# Fitting an antibody to an HPt domain

A phenylalanine stands in a short loop amid an otherwise helical site on the target, an HPt domain-containing protein from Desulfovibrionaceae. The binder is an antibody Fv. All structures here are predicted, and each outcome comes from comparing computed interfaces, not from measurement.

Target: MLRDISRRYFADEFELNEPDVEELIQEALTTLAKGIEKLEQCFDQGHEAAELKEIAHALKGNLLNMGLPDQAQKALDVEDELEQDRELARSHFLALKRELENF

Starting antibody: VH: QVQLVQSGAEVKKPGASVKVSCRASGYTITNRIFSWVRQAPGQGLEWMGWINVMFGETDYSQKLQGRVTMTTDTSTNTVYMELRTLQSDDTAVYYCARVVLIWSGLRAEIAFAVWGQGTTVTVSS VL: DVVMTQSPLSLPVTLGQPASISCRSSQSLVNSNGNNSLNWFQQGPGQSPRRLIYKASIRYSGVPDRFSGSGSGTDFTLKISRVEAEDVGVYYCMQSLDSRATFGGGTKVEIK

Antibody residues carry H: for the heavy chain or L: for the light chain, and unprefixed residues, such as that loop's Phe14, are the target's. Numbering is sequential along each chain. Every variant is built on, and compared with, the best design so far, called the baseline.

What does H:Gly105→Ser do in CDR-H3? Predicted binding stays about the same, and the baseline stands. Both residues only graze Ala58, so the added side chain probably has little to engage. A new contact between H:Ala111 and Phe14 brings no evident benefit.

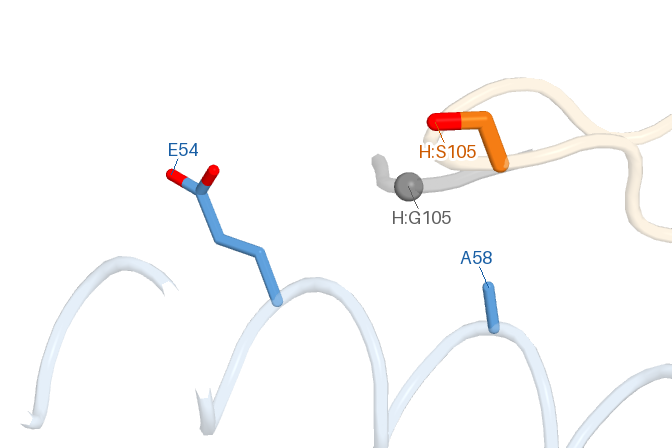
H:Gly105→Ser near Glu54 and Ala58, with the old residue gray, the new one orange and the target's residues blue. Each close-up shows one of several predicted models, with close polar atoms joined by dashes; the discussion ignores those that don't recur across predictions.

How does H:Trp103→Tyr, in the same loop, fare? The modelled interaction gets stronger, and this variant becomes the baseline. Tyrosine keeps tryptophan's contacts with His57, Ala58 and Gly61 and its backbone hydrogen bond to Asn62, and now also rests against Asn62. The smaller ring may sit more snugly along this helix.

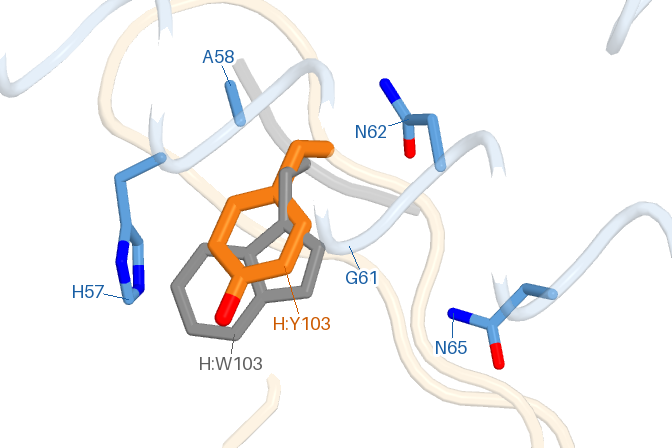
H:Trp103→Tyr beside His57, Ala58, Gly61 and Asn62.

What follows from H:Leu101→His with the CDR-L2 mutations L:Arg59→Val and L:Tyr60→Asp? Predicted binding is much weaker, so all are discarded. Previously, H:Leu101 made a backbone hydrogen bond to Asn65, L:Tyr60 lay against Leu16, and L:Arg59 brushed Leu16 and Asp20. The variant cannot be placed reliably on the target, leaving no new contacts to explain the loss.

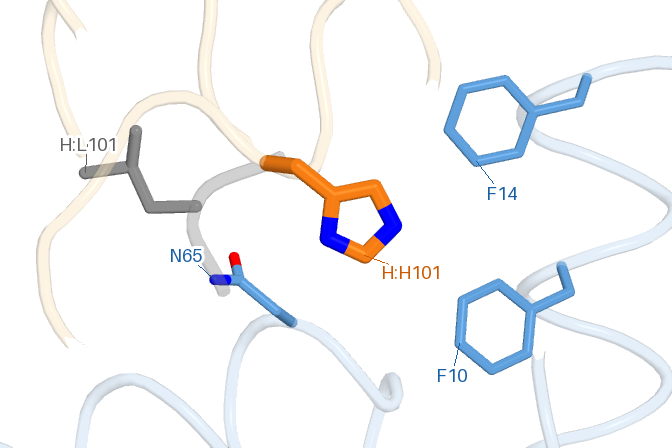
H:Leu101→His with Phe10, Phe14 and Asn65.

What about H:Tyr103→Phe with H:Ala113→Pro? The pair is predicted to destabilize the complex and is dropped. The ring leaves His57, Ala58 and Gly61 for Ala28, Thr31, Asn65 and Met66, while H:Leu106 loses Glu54. Position 113 still only skims Glu13. Either the missing hydroxyl or proline's backbone constraint could have shifted the fit.

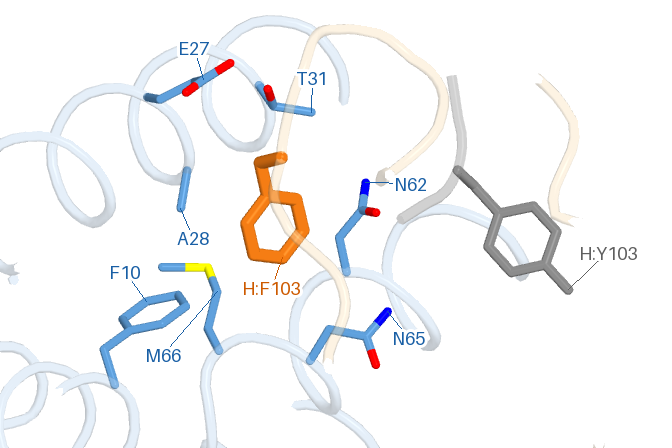
H:Tyr103→Phe near Ala28, Thr31, Asn62 and Met66, with the old binder overlaid on the new pose.

How do H:Leu101→Phe and H:Ile102→Leu affect the complex? Its predicted stability hardly changes, and neither is kept. Position 101 still bonds to Asn65 through the backbone, which needs no particular side chain, and position 102 remains in light contact. H:Tyr103 leaves His57 and trades its backbone hydrogen bond to Asn62 for one to Thr31.

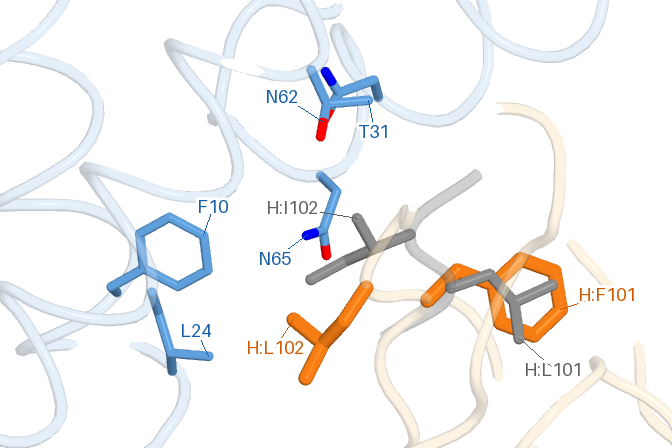
H:Leu101→Phe and H:Ile102→Leu among Phe10, Thr31, Asn62 and Asn65.

What happens with H:Arg98→Trp and H:Leu101→Ile? The modelled interaction gets weaker, and the baseline stays. At the base of CDR-H3, arginine forms a salt bridge with Glu13 and a hydrogen bond to Tyr9, whereas tryptophan merely leans on Glu13. Since H:Ile101 preserves the bond to Asn65, losing arginine's polar contacts is the likelier cause.

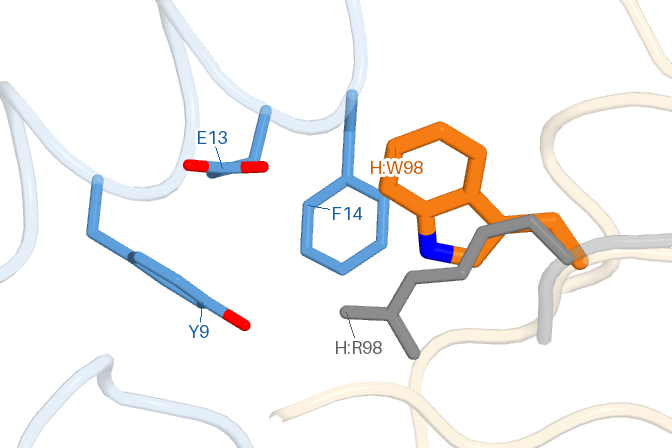
H:Arg98→Trp beside Tyr9, Glu13 and Phe14.

What does H:Val100→Ile do? It leaves predicted binding essentially level and is not adopted. Isoleucine retains valine's contacts with Phe14 and Asn65 and also reaches Phe10. The extra carbon apparently fits without adding much.

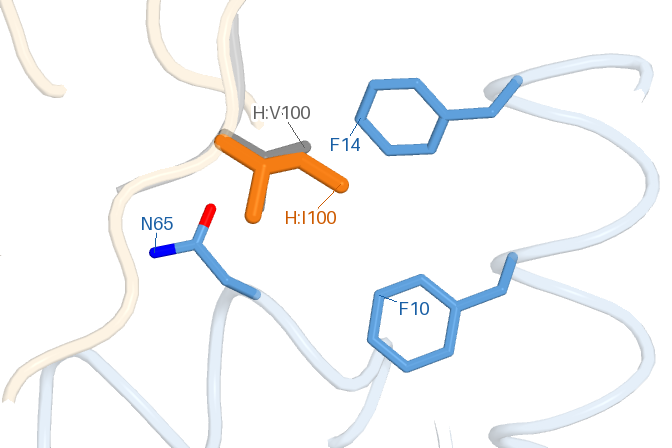
H:Val100→Ile near Phe10, Phe14 and Asn65.

How does H:Tyr103→Leu fare alongside L:Ser32→Asp in CDR-L1? Predicted binding is weaker, so the baseline holds. Leucine keeps Gly61 and Asn62 and gains Thr31 but gives up His57 and Ala58, while H:Leu106 loses Glu54. L:Asp32 gains a backbone hydrogen bond to Lys34, which serine only brushed. A branched side chain may cover the helix less well than a ring, though that mutation is not tested alone.

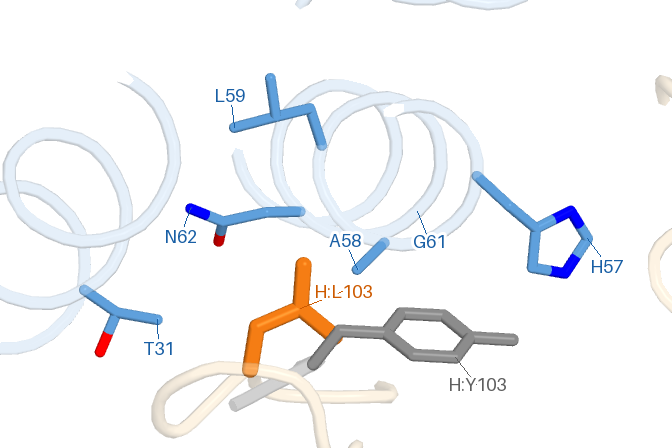
H:Tyr103→Leu with Thr31, His57, Ala58, Gly61 and Asn62.

What comes of combining H:Asn31→His, H:Leu101→Phe and H:Ala111→Val? The modelled interaction gets much stronger, and all three enter the baseline. In CDR-H1, position 31 keeps Pro69 but loses Leu64. Position 101 still bonds to Asn65, and position 111 still meets Phe14. The gains lie nearby, where H:Ile102 settles against Phe14 and Leu24, suggesting that CDR-H3 buries more hydrophobic surface. H:Tyr103 again switches its backbone bond to Thr31, a shift that earlier came without benefit. No single mutation can take the credit.

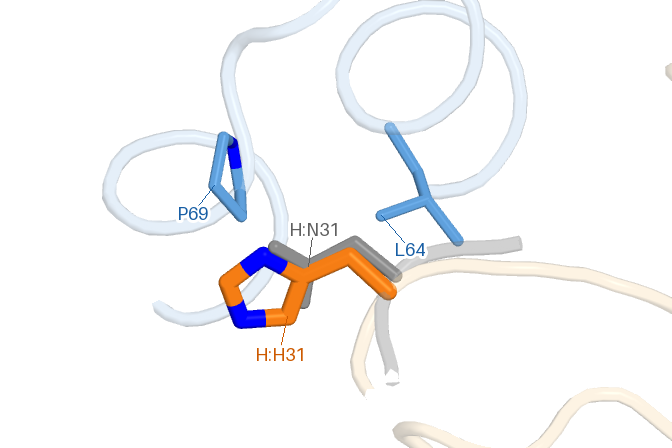
H:Asn31→His near Leu64 and Pro69.

What is the effect of H:Phe55→Leu in CDR-H2 with H:Tyr103→Trp? Together they are predicted to destabilize the complex greatly, and neither is kept. Phenylalanine spans Lys60, Leu64, Ala72, Gln73 and Leu76, but leucine reaches only Lys60. Tryptophan retains tyrosine's contacts and adds a hydrogen bond to the Gly61 backbone, so the most visible loss is at position 55.

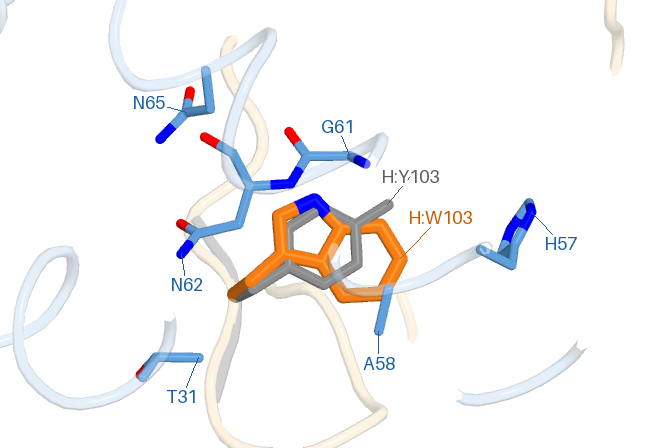
H:Tyr103→Trp beside Thr31, Ala58, Gly61 and Asn62.

And H:Phe55→Leu alone? Predicted binding is weaker, leaving the baseline in place. Leucine touches Lys60 and Leu64 but misses Ala72, Gln73 and Leu76, suggesting that this largely nonpolar patch needs the ring's reach. The loss is smaller than with the pair, which implies that H:Trp103 also carries a cost, consistent with the earlier preference for tyrosine.

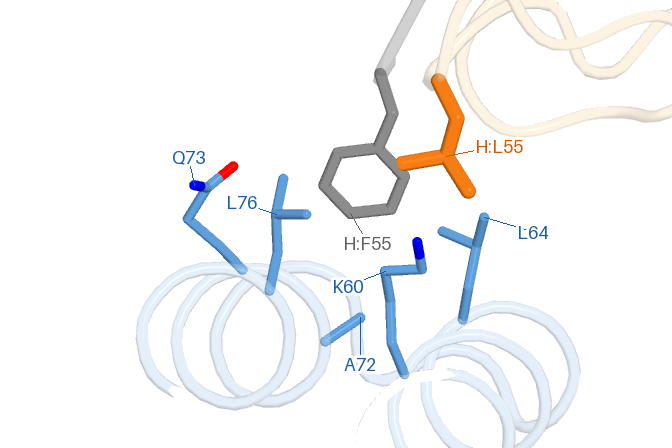
H:Phe55→Leu among Lys60, Leu64, Ala72, Gln73 and Leu76.

What do H:Ile33→Gln and H:Ala113→Gln do together? They are predicted to stabilize the complex, and both join the baseline. In CDR-H1, H:Gln33 hydrogen-bonds to Asn65, which isoleucine only grazed. H:Gln113 lies against Phe14, whereas alanine just skimmed Glu13. L:Tyr54 also gains contact with Phe14, and L:Arg51 with Glu15. The pairing of amides, the fuller enclosure of the target's loop, or both may be responsible.

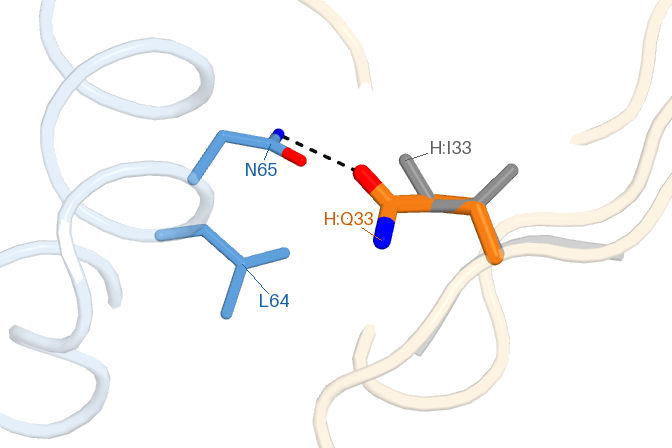
H:Ile33→Gln near Leu64 and Asn65.

How do H:Arg32→Lys, H:Tyr103→His and H:Val111→Ile fare? The modelled interaction gets weaker, and the set is dropped. Lysine preserves the salt bridge to Glu13, and isoleucine the contact with Phe14. Histidine bonds to the backbone of Gly61 and Asn62 but loses Thr31 and Ala58, while H:Gln33 and H:Val100 let go of Asn65. Position 103 is a plausible cause, though it is not isolated.

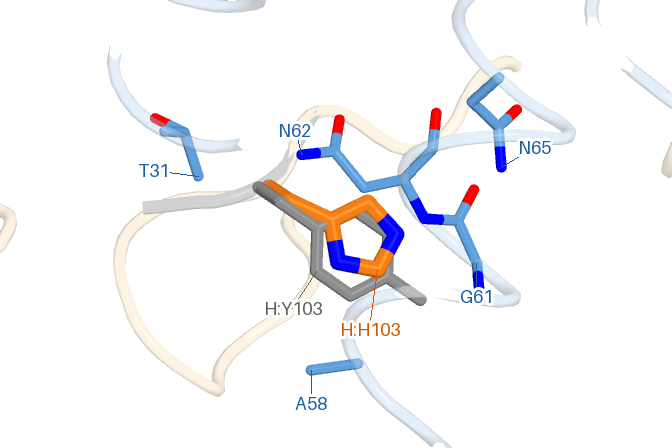
H:Tyr103→His with Thr31, Ala58, Gly61, Asn62 and Asn65.

What does L:Ser61→Lys do in CDR-L2? Predicted binding is about the same, so serine stays. The contact with Leu16 goes, but the hydrogen bond with Glu15 survives. That bond joins backbone to backbone, which probably explains the tolerance.

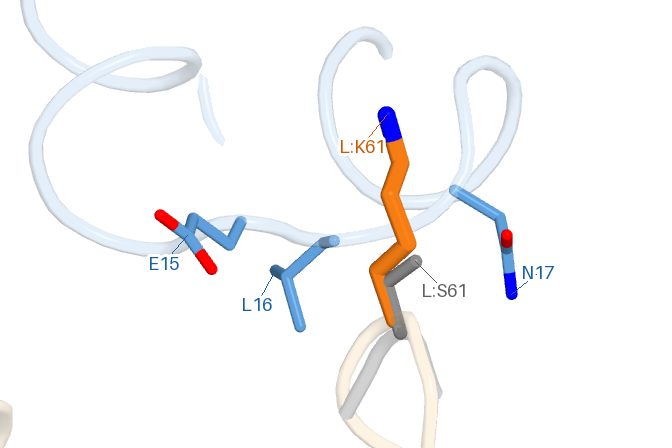
L:Ser61→Lys beside Glu15, Leu16 and Asn17.

What results from H:Arg32→Ser, H:Arg98→Gln and L:Ile58→Thr? This variant is predicted to destabilize the complex and is set aside. The arginines' salt bridges to Glu13 vanish, as does the bond to Tyr9. Serine finds no lasting partner, glutamine rests on Phe14, and threonine gives up isoleucine's contact with Asp20. Lost charge pairing is a likely cause, although H:Ile102 and H:Val111 also part from Phe14.

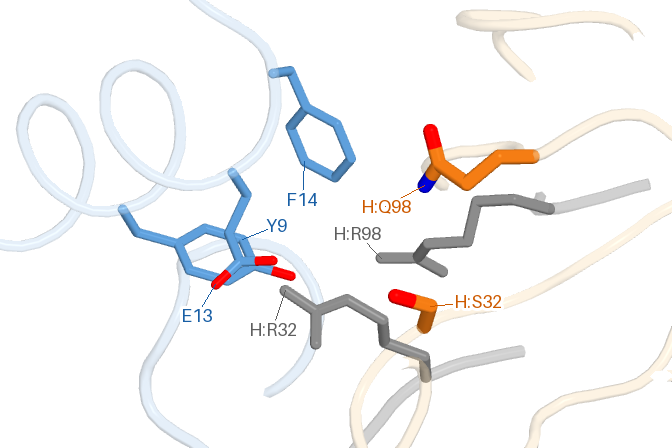
H:Arg98→Gln and H:Arg32→Ser near Tyr9, Glu13 and Phe14.

What about H:Val100→Ser? The modelled interaction holds roughly steady, and valine is retained. Serine keeps Phe14, loses Asn65 and hydrogen-bonds to Glu13, which valine simply rested against. The new bond may offset losses that include the bond from H:Arg98 to Tyr9.

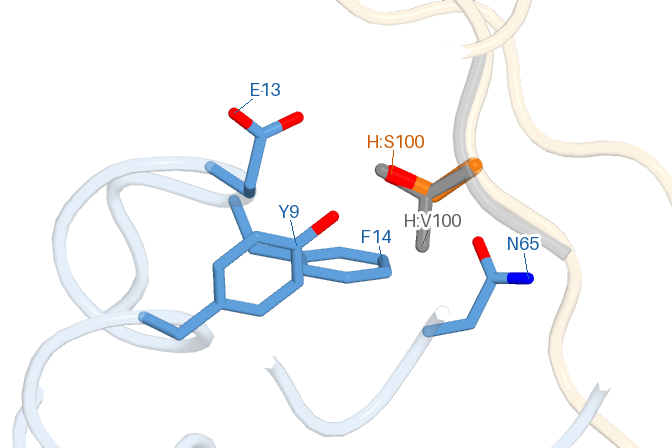
H:Val100→Ser with Tyr9, Glu13, Phe14 and Asn65.

The best design overall carries H:Asn31→His, H:Ile33→Gln, H:Leu101→Phe, H:Trp103→Tyr, H:Ala111→Val and H:Ala113→Gln, with the light chain unchanged. Its interface is modelled with confidence, and its predicted binding is much stronger than the starting antibody's.

Final antibody: VH: QVQLVQSGAEVKKPGASVKVSCRASGYTITHRQFSWVRQAPGQGLEWMGWINVMFGETDYSQKLQGRVTMTTDTSTNTVYMELRTLQSDDTAVYYCARVVFIYSGLRAEIVFQVWGQGTTVTVSS VL: DVVMTQSPLSLPVTLGQPASISCRSSQSLVNSNGNNSLNWFQQGPGQSPRRLIYKASIRYSGVPDRFSGSGSGTDFTLKISRVEAEDVGVYYCMQSLDSRATFGGGTKVEIK

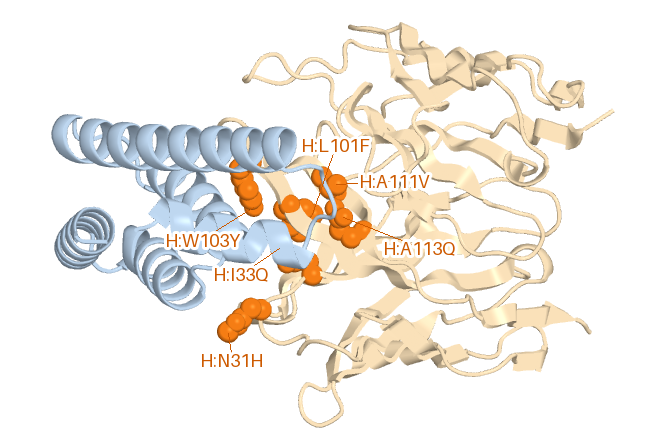
The final complex, with the target pale blue, the antibody pale orange and the mutated side chains as orange spheres.

Against this target, the predictions favor surrounding Phe14 with side chains that offer nonpolar surface, here H:Ile102, H:Val111, L:Tyr54 and H:Gln113. Along the helices, they favor tyrosine at H:103 over Ala58, Gly61 and Asn62, and phenylalanine at H:55 across Leu64, Ala72 and Leu76. These two choices have the cleanest support, from single mutations. Combined mutations point to positive charge near Glu13, from H:Arg32 and H:Arg98, and a hydrogen-bonding partner for Asn65, such as H:Gln33. Salt bridges from H:Glu57 to Lys60 and from L:Lys55 to Glu27 are present but untested.

Positions H:100, H:105 and L:61 tolerate the replacements tried, without predicted gain. The predictions argue against leucine at H:55 and tryptophan at H:103 and, less directly, against phenylalanine, leucine or histidine at H:103 or removing the positive charges around Glu13.